User: The target is an HTH arsR-type domain-containing protein from the Bacteroidota/Chlorobiota group, and the binder is a 68-residue minibinder.

Target sequence: MDKTLEILKAISDRSRLRILMLLYIRPLCVCEIQDVMQITISTVSKHLSILKNVGLVSDEKDGKWVNYFLNKDTQDTILQQVVLMLPMWLSGDREIENDKMKVINVDRIQICSTNLA
Starting binder, the first template: GLSADEVADQLYERFAEDPKATPEAINEFDHALTDALGDLVDGAASDAETVDRIRRLYRDFVRENLGQ

This is the structural model for those sequences.
């Protein structure tokens, strides 16, 4: 029961559901998630840590970039079901659709250079 | 004093605003901050320990990436 509660608690948050739905589209770095969601870096980082701790999200290094992605290769049956069902549960959600439209056009080079005019 | 969250947000902004910081360096700093804050969330580090870690990370990244 304890592992199931941890997974359910990890997805019982508006921001964490948004992050998961963004990662359904493609792997993202922290700055891309921050730009789409318009929240602070510390908030994104804490949410990613929670999702990573329960096994829903993993990270990998691609050159100098660190990308976060959904752990689709998990052997945990509960995690498999969450990964499968979230798009169905959130189908038609306005905020999720807005996030989806934003992330399609995100350019990590441009975002991470925000100190330029 | 500032909390670990406040220190992380402040130093991230300061690093990312520097014209010498490349997008790649900013991403590496993001990841290092995520690791430090993750340990705080996990209870592996106190707020004070996390503040000290983040300030040290900032100094190291500045030295390695901003020519100081």
């Amino acid at each position: 029961m304890d592992k199931t509660l941890e997974i359910l608690k990890a997805i019982s948050d508006r921001s964490r559901l948004r992050i998961l739905m963004l990662l359904y589209i493609r792997p993202l770095c922290v700055c891309e998630i921050q730009d789409v969601m318009q929240i602070t870096i510390s908030t994104v980082s804490k949410h990613l840590s929670i999702l990573k701790n329960v096994g829903l999200v993993s990270d990998e290094k691609d050159g100098k970039w660190v990308n976060y992605f959904l752990n689709k290769d998990t052997q945990d049956t509960i995690l498999q079901q969450v990964v499968l069902m979230l798009p169905m549960w959130l189908s038609g959600d306005r905020e999720i659709e807005n996030d989806k439209m934003k992330v399609i056009n995100v350019d990590r080079i441009q975002i991470c250079s925000t100190n330029l005019a | 004093g500032l909390s670990a969250d406040e220190v992380a947000d402040q130093l991230y902004e300061r690093f990312a605003e520097d014209p010498k910081a490349t997008p790649e360096a900013i991403n590496e700093f993001d990841h290092a901050l995520t690791d430090a804050l993750g340990d705080l969330v996990d209870g592996a580090a106190s707020d004070a320990e996390t503040v000290d870690r983040i300030r040290r990370l900032y100094r190291d990244f500045v030295r390695e990436n901003l020519g100081q």

The structures and binding outcomes discussed here are all computed, judged from modelled interfaces; none has been measured. The first candidate carries p.Pro19Ala and p.Pro23Leu. Binder Pro19, in the loop after helix 1, only grazes the target's Asn115, while Pro23, at the start of helix 2, rests against the target's Trp65 and Ile109. Is this variant an improvement over the template?

Reply: No, it's a large step backward by prediction, and the template stays. The model no longer settles on a trustworthy docked arrangement, so there are no new contacts to read. Losing two rigid prolines may disturb the turn into helix 2, but the pair can't be separated.

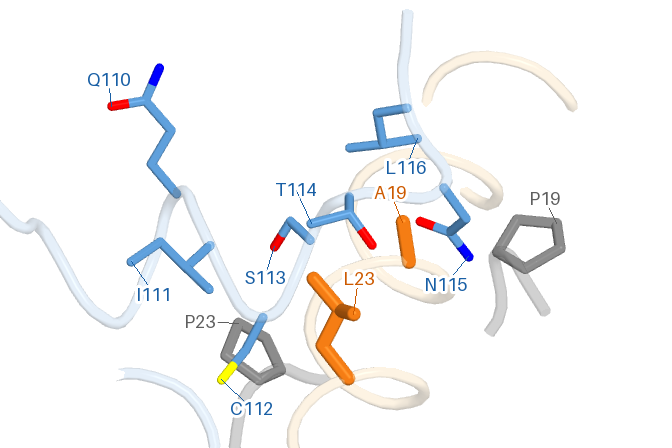
Close-up of p.Pro19Ala and p.Pro23Leu laid onto the earlier design's pose, with the old side chains gray, the new ones orange and target residues Gln110 to Leu116 blue. The close-ups each come from a single predicted structure, whose polar contacts are dashed; some don't hold up in repeat predictions, and the text doesn't count them.

User: Next, p.Asp30Ala with p.Asp42Ala, both on helix 2. Binder Asp30 lies against the target's Val30, and binder Asp42 hydrogen-bonds to the target's Asn53. Should this be considered a downgrade from the template?

Reply: Yes, a large predicted downgrade, so the template is unchanged. Again no reliable pose emerges. Alanine at 42 can't replace the side-chain hydrogen bond to Asn53, which may contribute, but the two substitutions were made together.

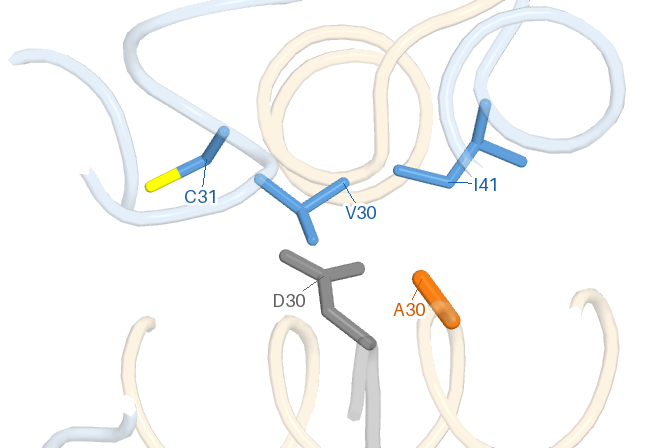
Close-up of p.Asp30Ala laid onto the earlier design's pose, with the target's Val30, Cys31 and Ile41.

User: The next candidate has p.Ala16Gln and p.Glu17Asn, near the end of helix 1. Ala16 offers only a hydrogen bond from its own backbone to the target's Asn115, and Glu17 grazes that same residue. Does the pair reduce predicted affinity?

Reply: No, it raises it, and this candidate becomes the template. Gln16 now lies against the target's Thr114, which Asn17 only brushes. Elsewhere, binder Ile26 gains contact with the target's Ser113, and binder Val41 with its Ile50. A longer, polar side chain at 16 probably suits this polar stretch of the target, though the share owed to Asn17 is unknown.

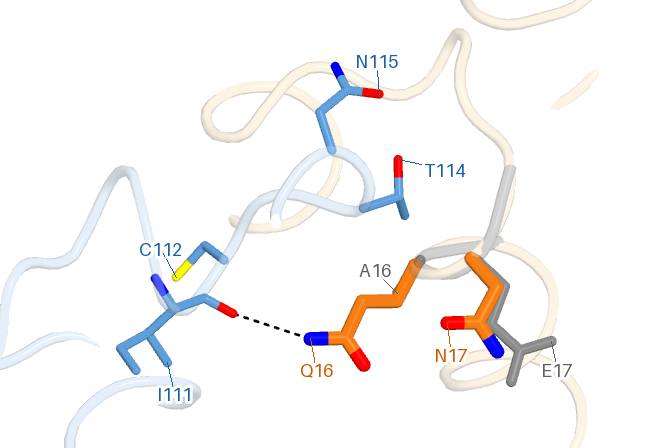
Close-up of p.Ala16Gln and p.Glu17Asn, with the target's Ile111, Cys112, Thr114 and Asn115.

User: Now p.Tyr12Phe on helix 1 and p.Leu40Ala on helix 2. Tyr12 packs against the target's Ile41, and Leu40 has slight contact with the target's Lys46. Keep it or drop it?

Reply: Drop it; predicted binding suffers badly. Phe12 still covers Ile41, but Ala40 reaches nothing steadily, and binder Asp5 and Leu37 both lose packing on Lys46. The contacts don't show which substitution is responsible.

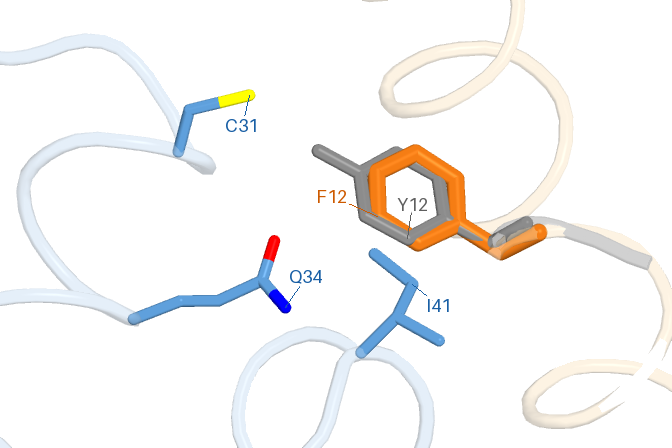
Close-up of p.Tyr12Phe, with the target's Cys31, Gln34 and Ile41.

User: Consider a single substitution, p.Asp5Gln, on helix 1. Asp5 packs on the target's Ser42 and Lys46 and forms a salt bridge with Lys46. Is it an improvement over the template?

Reply: No, the prediction is a large step backward, and the template holds. Gln5 still touches both residues and hydrogen-bonds to them, but it is neutral, so the charge pairing with Lys46 is gone. That is the likely reason. Farther away, binder Pro23 and Ile26 also lose contacts with the target's Ile109, Cys112 and Ser113.

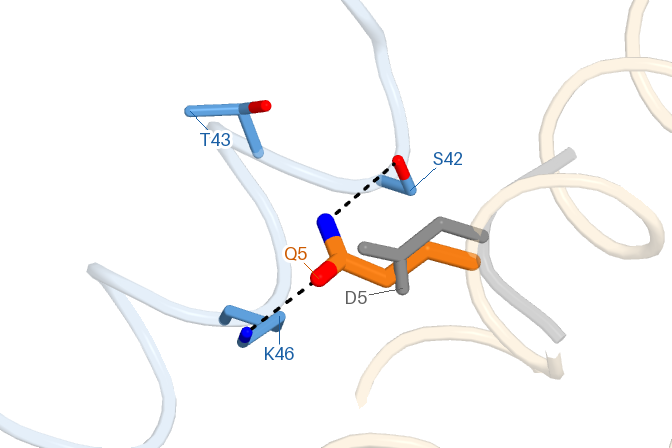
Close-up of p.Asp5Gln, with the target's Ser42, Thr43 and Lys46.

User: Next come p.Gln16Ala, p.Asn27Asp, p.Glu28Arg and p.Val51Ala. Gln16 packs on the target's Thr114. Asn27, on helix 2, packs on the target's Trp65 and hydrogen-bonds to the backbone of its Val66. Glu28 grazes the target's Lys61 and Lys64, and Val51, on helix 3, has no steady contact. Is this a downgrade?

Reply: Yes, a large one by prediction; the template stays. Ala16 returns to a backbone hydrogen bond with Asn115, Asp27 keeps Asn27's contacts, and Arg28 sits near the like-charged Lys61. Ile26 loses Cys112 and Ser113. With four substitutions, none can be singled out.

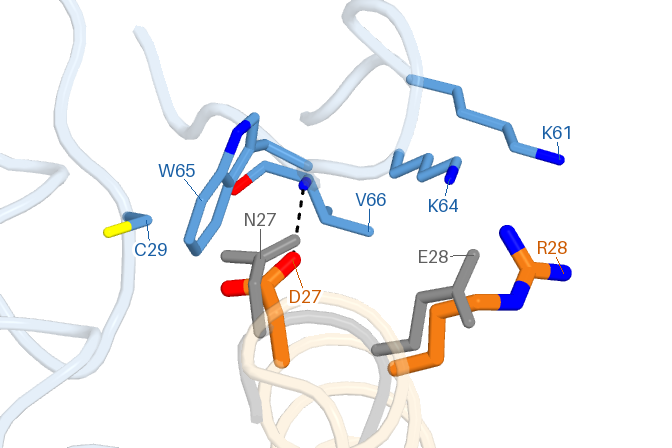
Close-up of p.Asn27Asp and p.Glu28Arg, with the target's Cys29, Lys61, Lys64, Trp65 and Val66.

User: A related candidate keeps p.Asn27Asp and p.Glu28Arg but adds p.Gln16Val and p.Val41Leu. Val41, on helix 2, packs on the target's Lys46 and Ile50; the other three positions start as before. Does this reduce predicted affinity?

Reply: Yes, it reduces it greatly, and the template is kept. Val16 only skims Thr114 and Asn115, whereas Leu41 and Asp27 hold their predecessors' contacts. Ile26 again loses Cys112. A nonpolar side chain at 16 may be a poor match for Thr114, but the contacts don't account for the size of the drop.

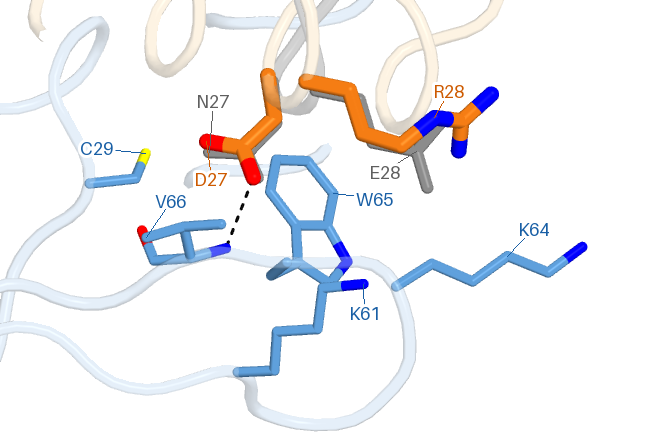
Close-up of p.Asn27Asp and p.Glu28Arg, with the target's Cys29, Lys61, Lys64, Trp65 and Val66.

User: Then p.Asp18Asn alone, in the loop after helix 1. Asp18 has no steady contact with the target in the current template. Keep or drop?

Reply: Either way; predicted binding doesn't shift, and the template is left as it was. Asn18 brushes the target's Asn115, while binder Leu37 loses its packing on the target's Ser45. With so little contact at 18 before or after, a small effect is unsurprising.

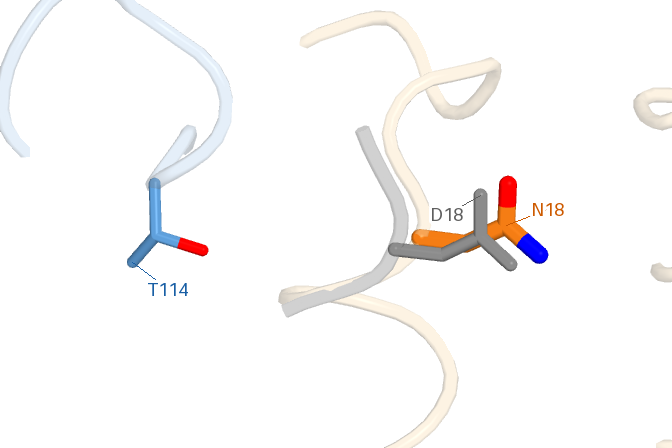
Close-up of p.Asp18Asn, with the target's Thr114.

User: The next candidate combines p.Asp5Glu, p.Ile26Leu, p.Glu28Asn and p.Asp42Phe. Asp5 has its salt bridge to the target's Lys46, Ile26 packs on Cys112 and Ser113, Glu28 grazes Lys61 and Lys64, and Asp42 hydrogen-bonds to Asn53. Is it an improvement?

Reply: No, it's predicted to be on par, so the template stays. Glu5 preserves the salt bridge, as its matching charge would suggest. Leu26 keeps Cys112 but not Ser113, Asn28 hydrogen-bonds to the backbone of Lys64, and Phe42 trades its hydrogen bond for packing on the target's Ser49, Ile50 and Asn53.

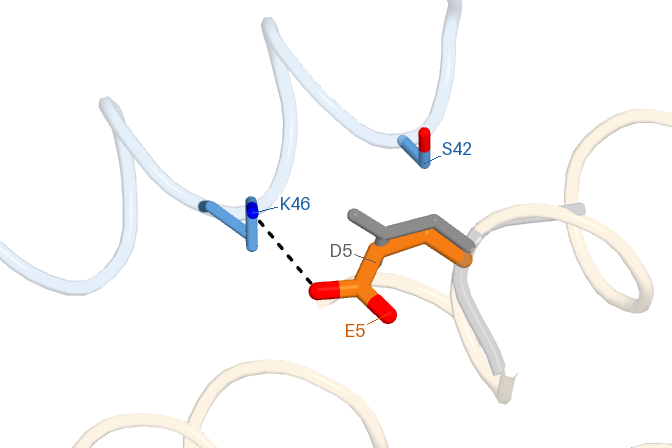
Close-up of p.Asp5Glu, with the target's Ser42 and Lys46.

User: What about p.Gln16Thr, p.Pro19Tyr, p.Asn27Val and p.Val41Trp? The old residues touch, in turn, the target's Thr114; Asn115, slightly; Trp65 and the Val66 backbone; and Lys46 with Ile50. Is this a downgrade from the template?

Reply: Yes, a severe one in the predictions, and the template is unchanged. No dependable pose remains to inspect. Val27 can't make Asn27's side-chain hydrogen bond, which may hurt, but three other substitutions accompany it.

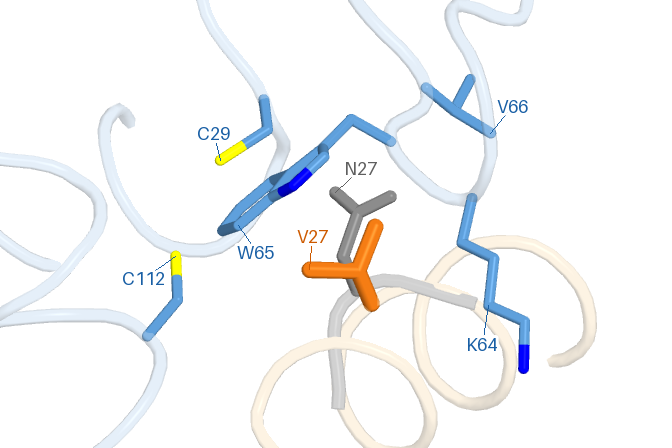
Close-up of p.Asn27Val, with the target's Cys29, Lys64, Trp65, Val66 and Cys112.

User: Next, p.Tyr12Val, p.Asp18Tyr, p.Glu24Phe and p.Glu28Asp. Tyr12 packs on the target's Ile41, Asp18 touches nothing steadily, Glu24 on helix 2 packs on Lys64 and Trp65, and Glu28 grazes Lys61 and Lys64. Does this reduce predicted affinity?

Reply: No, it leaves it about as it is, and the template is retained. Val12 and Phe24 keep the contacts of the residues they replace, and Asp28 forms a salt bridge with Lys61. Against that, Ile26 loses Cys112 and Asp30 loses Ile41, so gains and losses may offset.

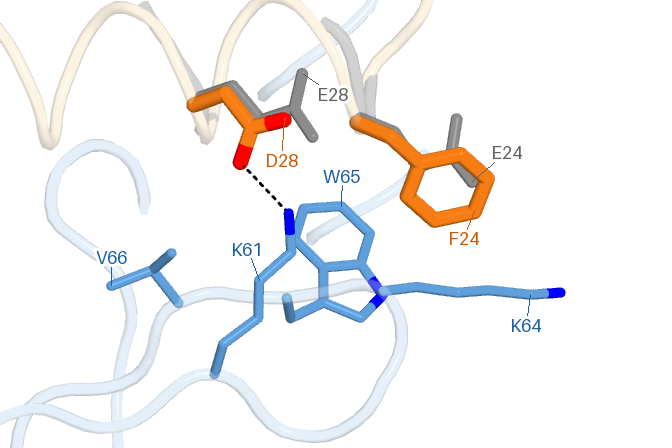
Close-up of p.Glu24Phe and p.Glu28Asp, with the target's Lys61, Lys64, Trp65 and Val66.

User: Now p.Pro19Tyr, p.Pro23Val, p.Glu28Asp and p.Leu40Arg. Pro19 grazes the target's Asn115; Pro23 packs on Trp65, Ile109 and Ser113; Glu28 grazes the two lysines, 61 and 64; Leu40 grazes Lys46. Keep or drop?

Reply: Drop it; predicted binding falls sharply, with no reliable pose. Arg40 would put positive charge near the target's Lys46, a plausible handicap, but both prolines change too and the cause stays open.

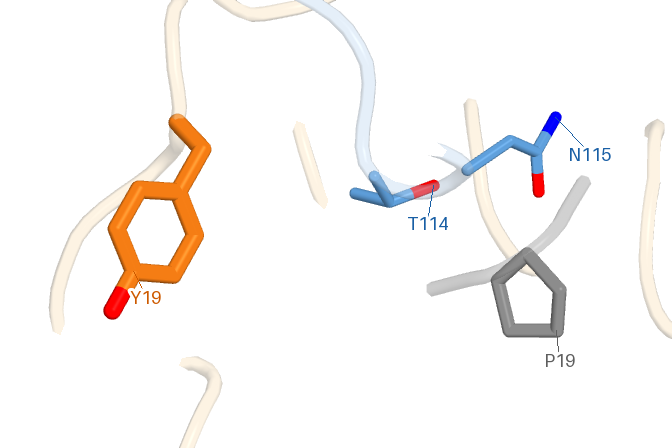
Close-up of p.Pro19Tyr laid onto the earlier design's pose, with the target's Thr114 and Asn115.

User: A single substitution again: p.Ile26Phe on helix 2, where Ile26 packs on the target's Cys112 and Ser113. Is it an improvement over the template?

Reply: No, it's predicted to be a large step backward; the template stays. Phe26 packs on the target's Cys31 and Cys112 but gives up Ser113, and binder Asp30 loses Ile41. The bulkier aromatic ring is probably too large for this spot.

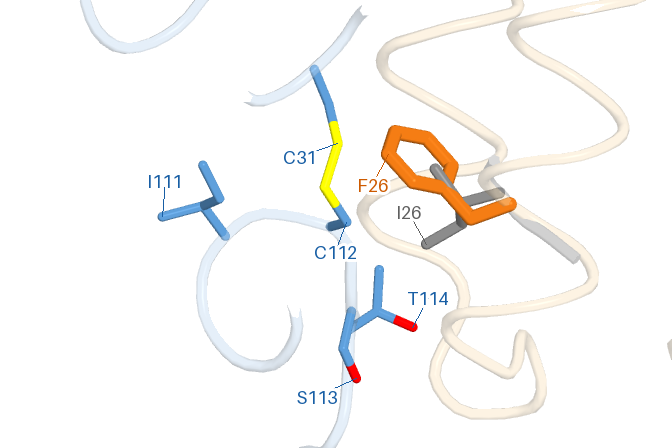
Close-up of p.Ile26Phe, with the target's Cys31, Ile111, Cys112, Ser113 and Thr114.

User: Then p.Asp5His, p.Gln16Trp, p.Ala21Tyr and p.Asp42Tyr. Asp5 pairs with the target's Lys46, Gln16 packs on Thr114, Ala21 in the loop has no steady contact, and Asp42 hydrogen-bonds to Asn53. Is this a downgrade?

Reply: Yes, a large predicted downgrade, and the template is kept. The docked arrangement is no longer dependable. Histidine gives up aspartate's firm negative charge opposite Lys46, which may matter, though three bulky aromatics arrive at the same time.

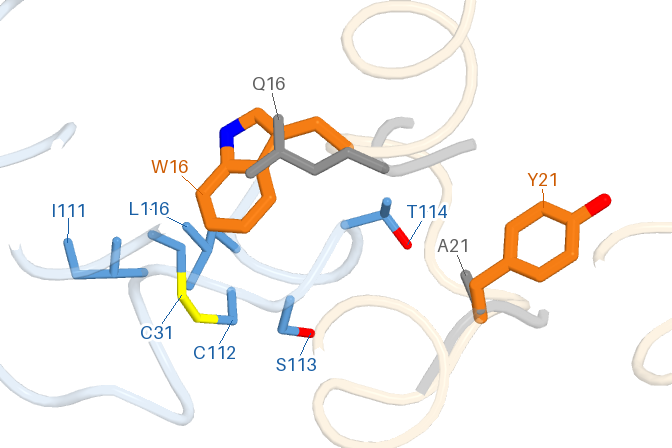
Close-up of p.Gln16Trp and p.Ala21Tyr laid onto the earlier design's pose, with the target's Cys31, Ile111, Cys112, Ser113, Thr114 and Leu116.

User: Here p.Asp30Ala returns, this time alone. In the current template, Asp30 lies against the target's Val30 and Ile41. Does it reduce predicted affinity?

Reply: No, it raises it, and this candidate becomes the template. Ala30 keeps Val30 but not Ile41. Nearby, binder Asn27 now hydrogen-bonds to the backbone of Lys64 instead of Val66, and binder His31 to Tyr68 instead of Asp59. Removing a charge from beside nonpolar target residues is the likely benefit.

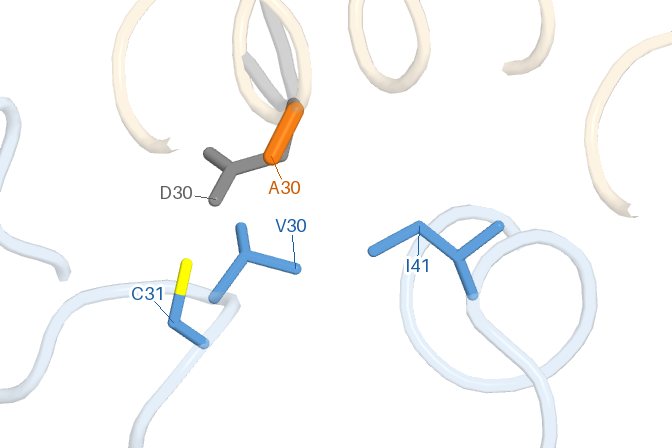
Close-up of p.Asp30Ala, with the target's Val30, Cys31 and Ile41.

User: On that template, take p.Pro19Leu, p.Glu24Trp, p.Ile26Lys and p.Asn27Leu. Pro19 has no steady contact, Glu24 packs on the target's Lys64 and Trp65, Ile26 on Cys112, and Asn27 packs on Trp65 and hydrogen-bonds to the Lys64 backbone. Keep or drop?

Reply: Drop it; predicted binding suffers heavily and no trustworthy pose remains. Lys26 would bring a charge to a contact that nonpolar isoleucine had made, a likely problem, but the other substitutions could share the blame.

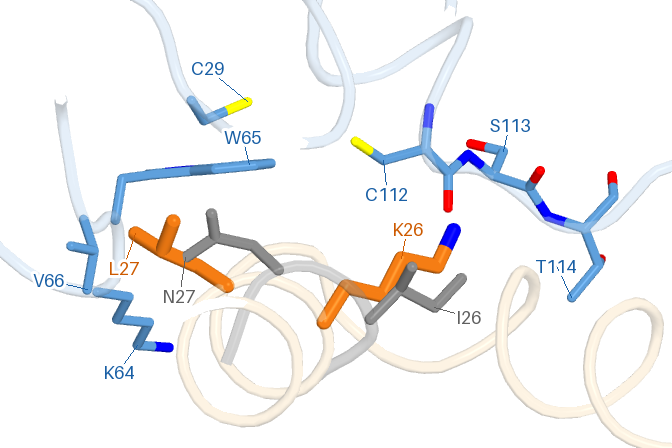
Close-up of p.Ile26Lys and p.Asn27Leu laid onto the earlier design's pose, with the target's Cys29, Lys64, Trp65, Val66, Cys112, Ser113 and Thr114.

User: Next, p.Ile26Val, p.Glu28Arg, p.Ala44Lys and p.Val62Ala. Ile26 packs on the target's Cys112 and Glu28 grazes Lys61 and Lys64. Ala44, in a loop, and Val62, on helix 3, have no steady contact. Is it an improvement over the template?

Reply: Yes, a predicted improvement, and it becomes the template. Val26 packs on both Cys112 and Ser113, and Arg28 hydrogen-bonds to the Lys64 backbone. Binder Gln16 gains hydrogen bonds to Cys112 and Thr114. Lys44 and Ala62 still touch nothing steadily. The smaller Val26 may sit more easily here, but the gain belongs to the group.

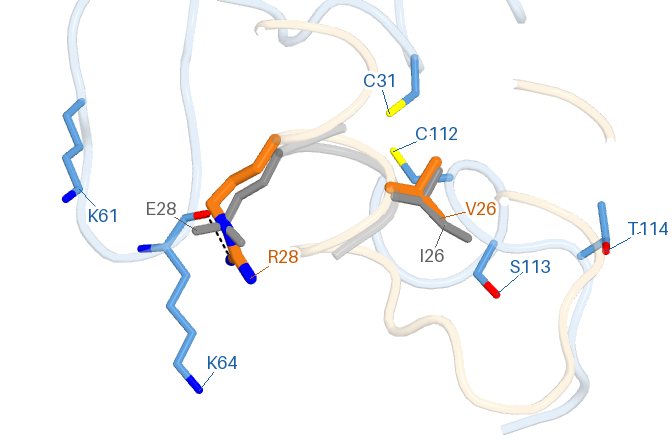
Close-up of p.Ile26Val and p.Glu28Arg, with the target's Cys31, Lys61, Lys64, Cys112, Ser113 and Thr114.

User: Now p.Asp5Arg, p.Lys20Ser, p.Asn27Met and p.Thr34Pro. Asp5 has its salt bridge to the target's Lys46, and Lys20, in the loop, grazes Asn115. Asn27 packs on Cys29 and Trp65 and hydrogen-bonds to the Val66 backbone. Thr34, on helix 2, packs on and hydrogen-bonds to Ser45. Is this a downgrade?

Reply: Yes, a plain predicted downgrade; the template stays. Met27 touches more of the target, adding Cys31, Val66 and Cys112, but loses its hydrogen bond, as does Pro34. Arg5 sits near the like-charged Lys46, a probable cost, though not one that can be isolated.

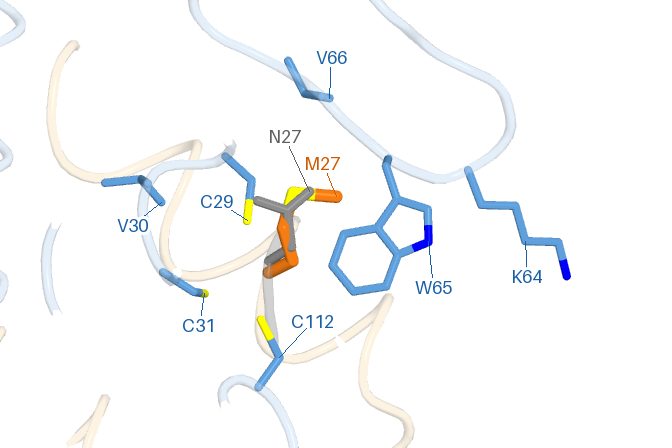
Close-up of p.Asn27Met, with the target's Cys29, Val30, Cys31, Lys64, Trp65, Val66 and Cys112.

User: Which design comes out best overall?

Reply: The current template, which is predicted to bind far better than the starting design. It carries p.Ala16Gln, p.Glu17Asn, p.Ile26Val, p.Glu28Arg, p.Asp30Ala, p.Ala44Lys and p.Val62Ala.

Best predicted binder: GLSADEVADQLYERFQNDPKATPEAVNRFAHALTDALGDLVDGKASDAETVDRIRRLYRDFARENLGQ

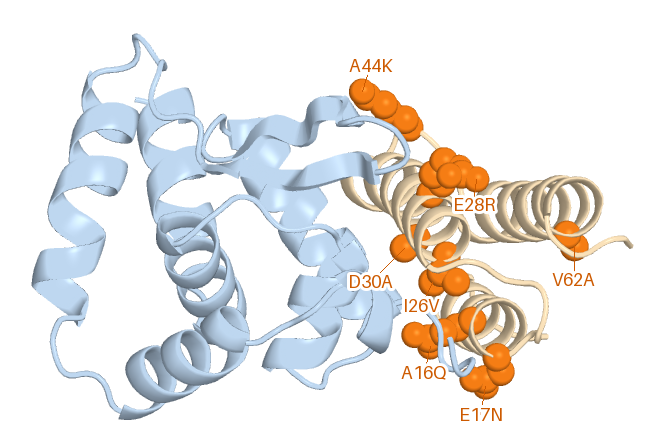
The whole final complex, with the target pale blue, the binder pale orange and the side chains that differ from the start shown as orange spheres.

User: So what does this target want from a binder?

Reply: The predictions favor two binder helices sharing the work. On helix 1, position 5 should carry a negative charge for the target's Lys46: neutral Gln alone is costly, while Glu is tolerated within a mixed candidate. Asp9, never varied, hydrogen-bonds to Ser42. Position 12 needs a nonpolar surface against Ile41, and Val can serve. At 16, Gln is favored beside Cys112 and Thr114; Ala, Val, Thr and Trp all appear in candidates that lose to it, though always in company.

On helix 2, position 26 wants a compact nonpolar side chain near Cys112. Val is in the best design, Leu is tolerated in a mixture, and Phe alone fares badly. Position 30 prefers small, uncharged Ala beside Val30. Asn27 looks worth keeping for its packing on Trp65 and its backbone hydrogen bond, since every replacement sits in a losing group, but none was tested alone. Thr34, Leu37 and Val41 cover the stretch from Ser42 to Ile50. Position 42 can use Asp to hydrogen-bond with Asn53, or perhaps Phe to pack there. Position 28 is permissive: Arg appears in both losing and winning groups.

What to avoid, on these predictions, is losing the negative charge at 5, putting a large aromatic at 26, or restoring the charge at 30. Changes at Pro19, Pro23 and Leu40 occur only in losing combinations, so caution is sensible there, although their individual effects remain unknown. More contact isn't automatically better either, as the Met27 candidate shows.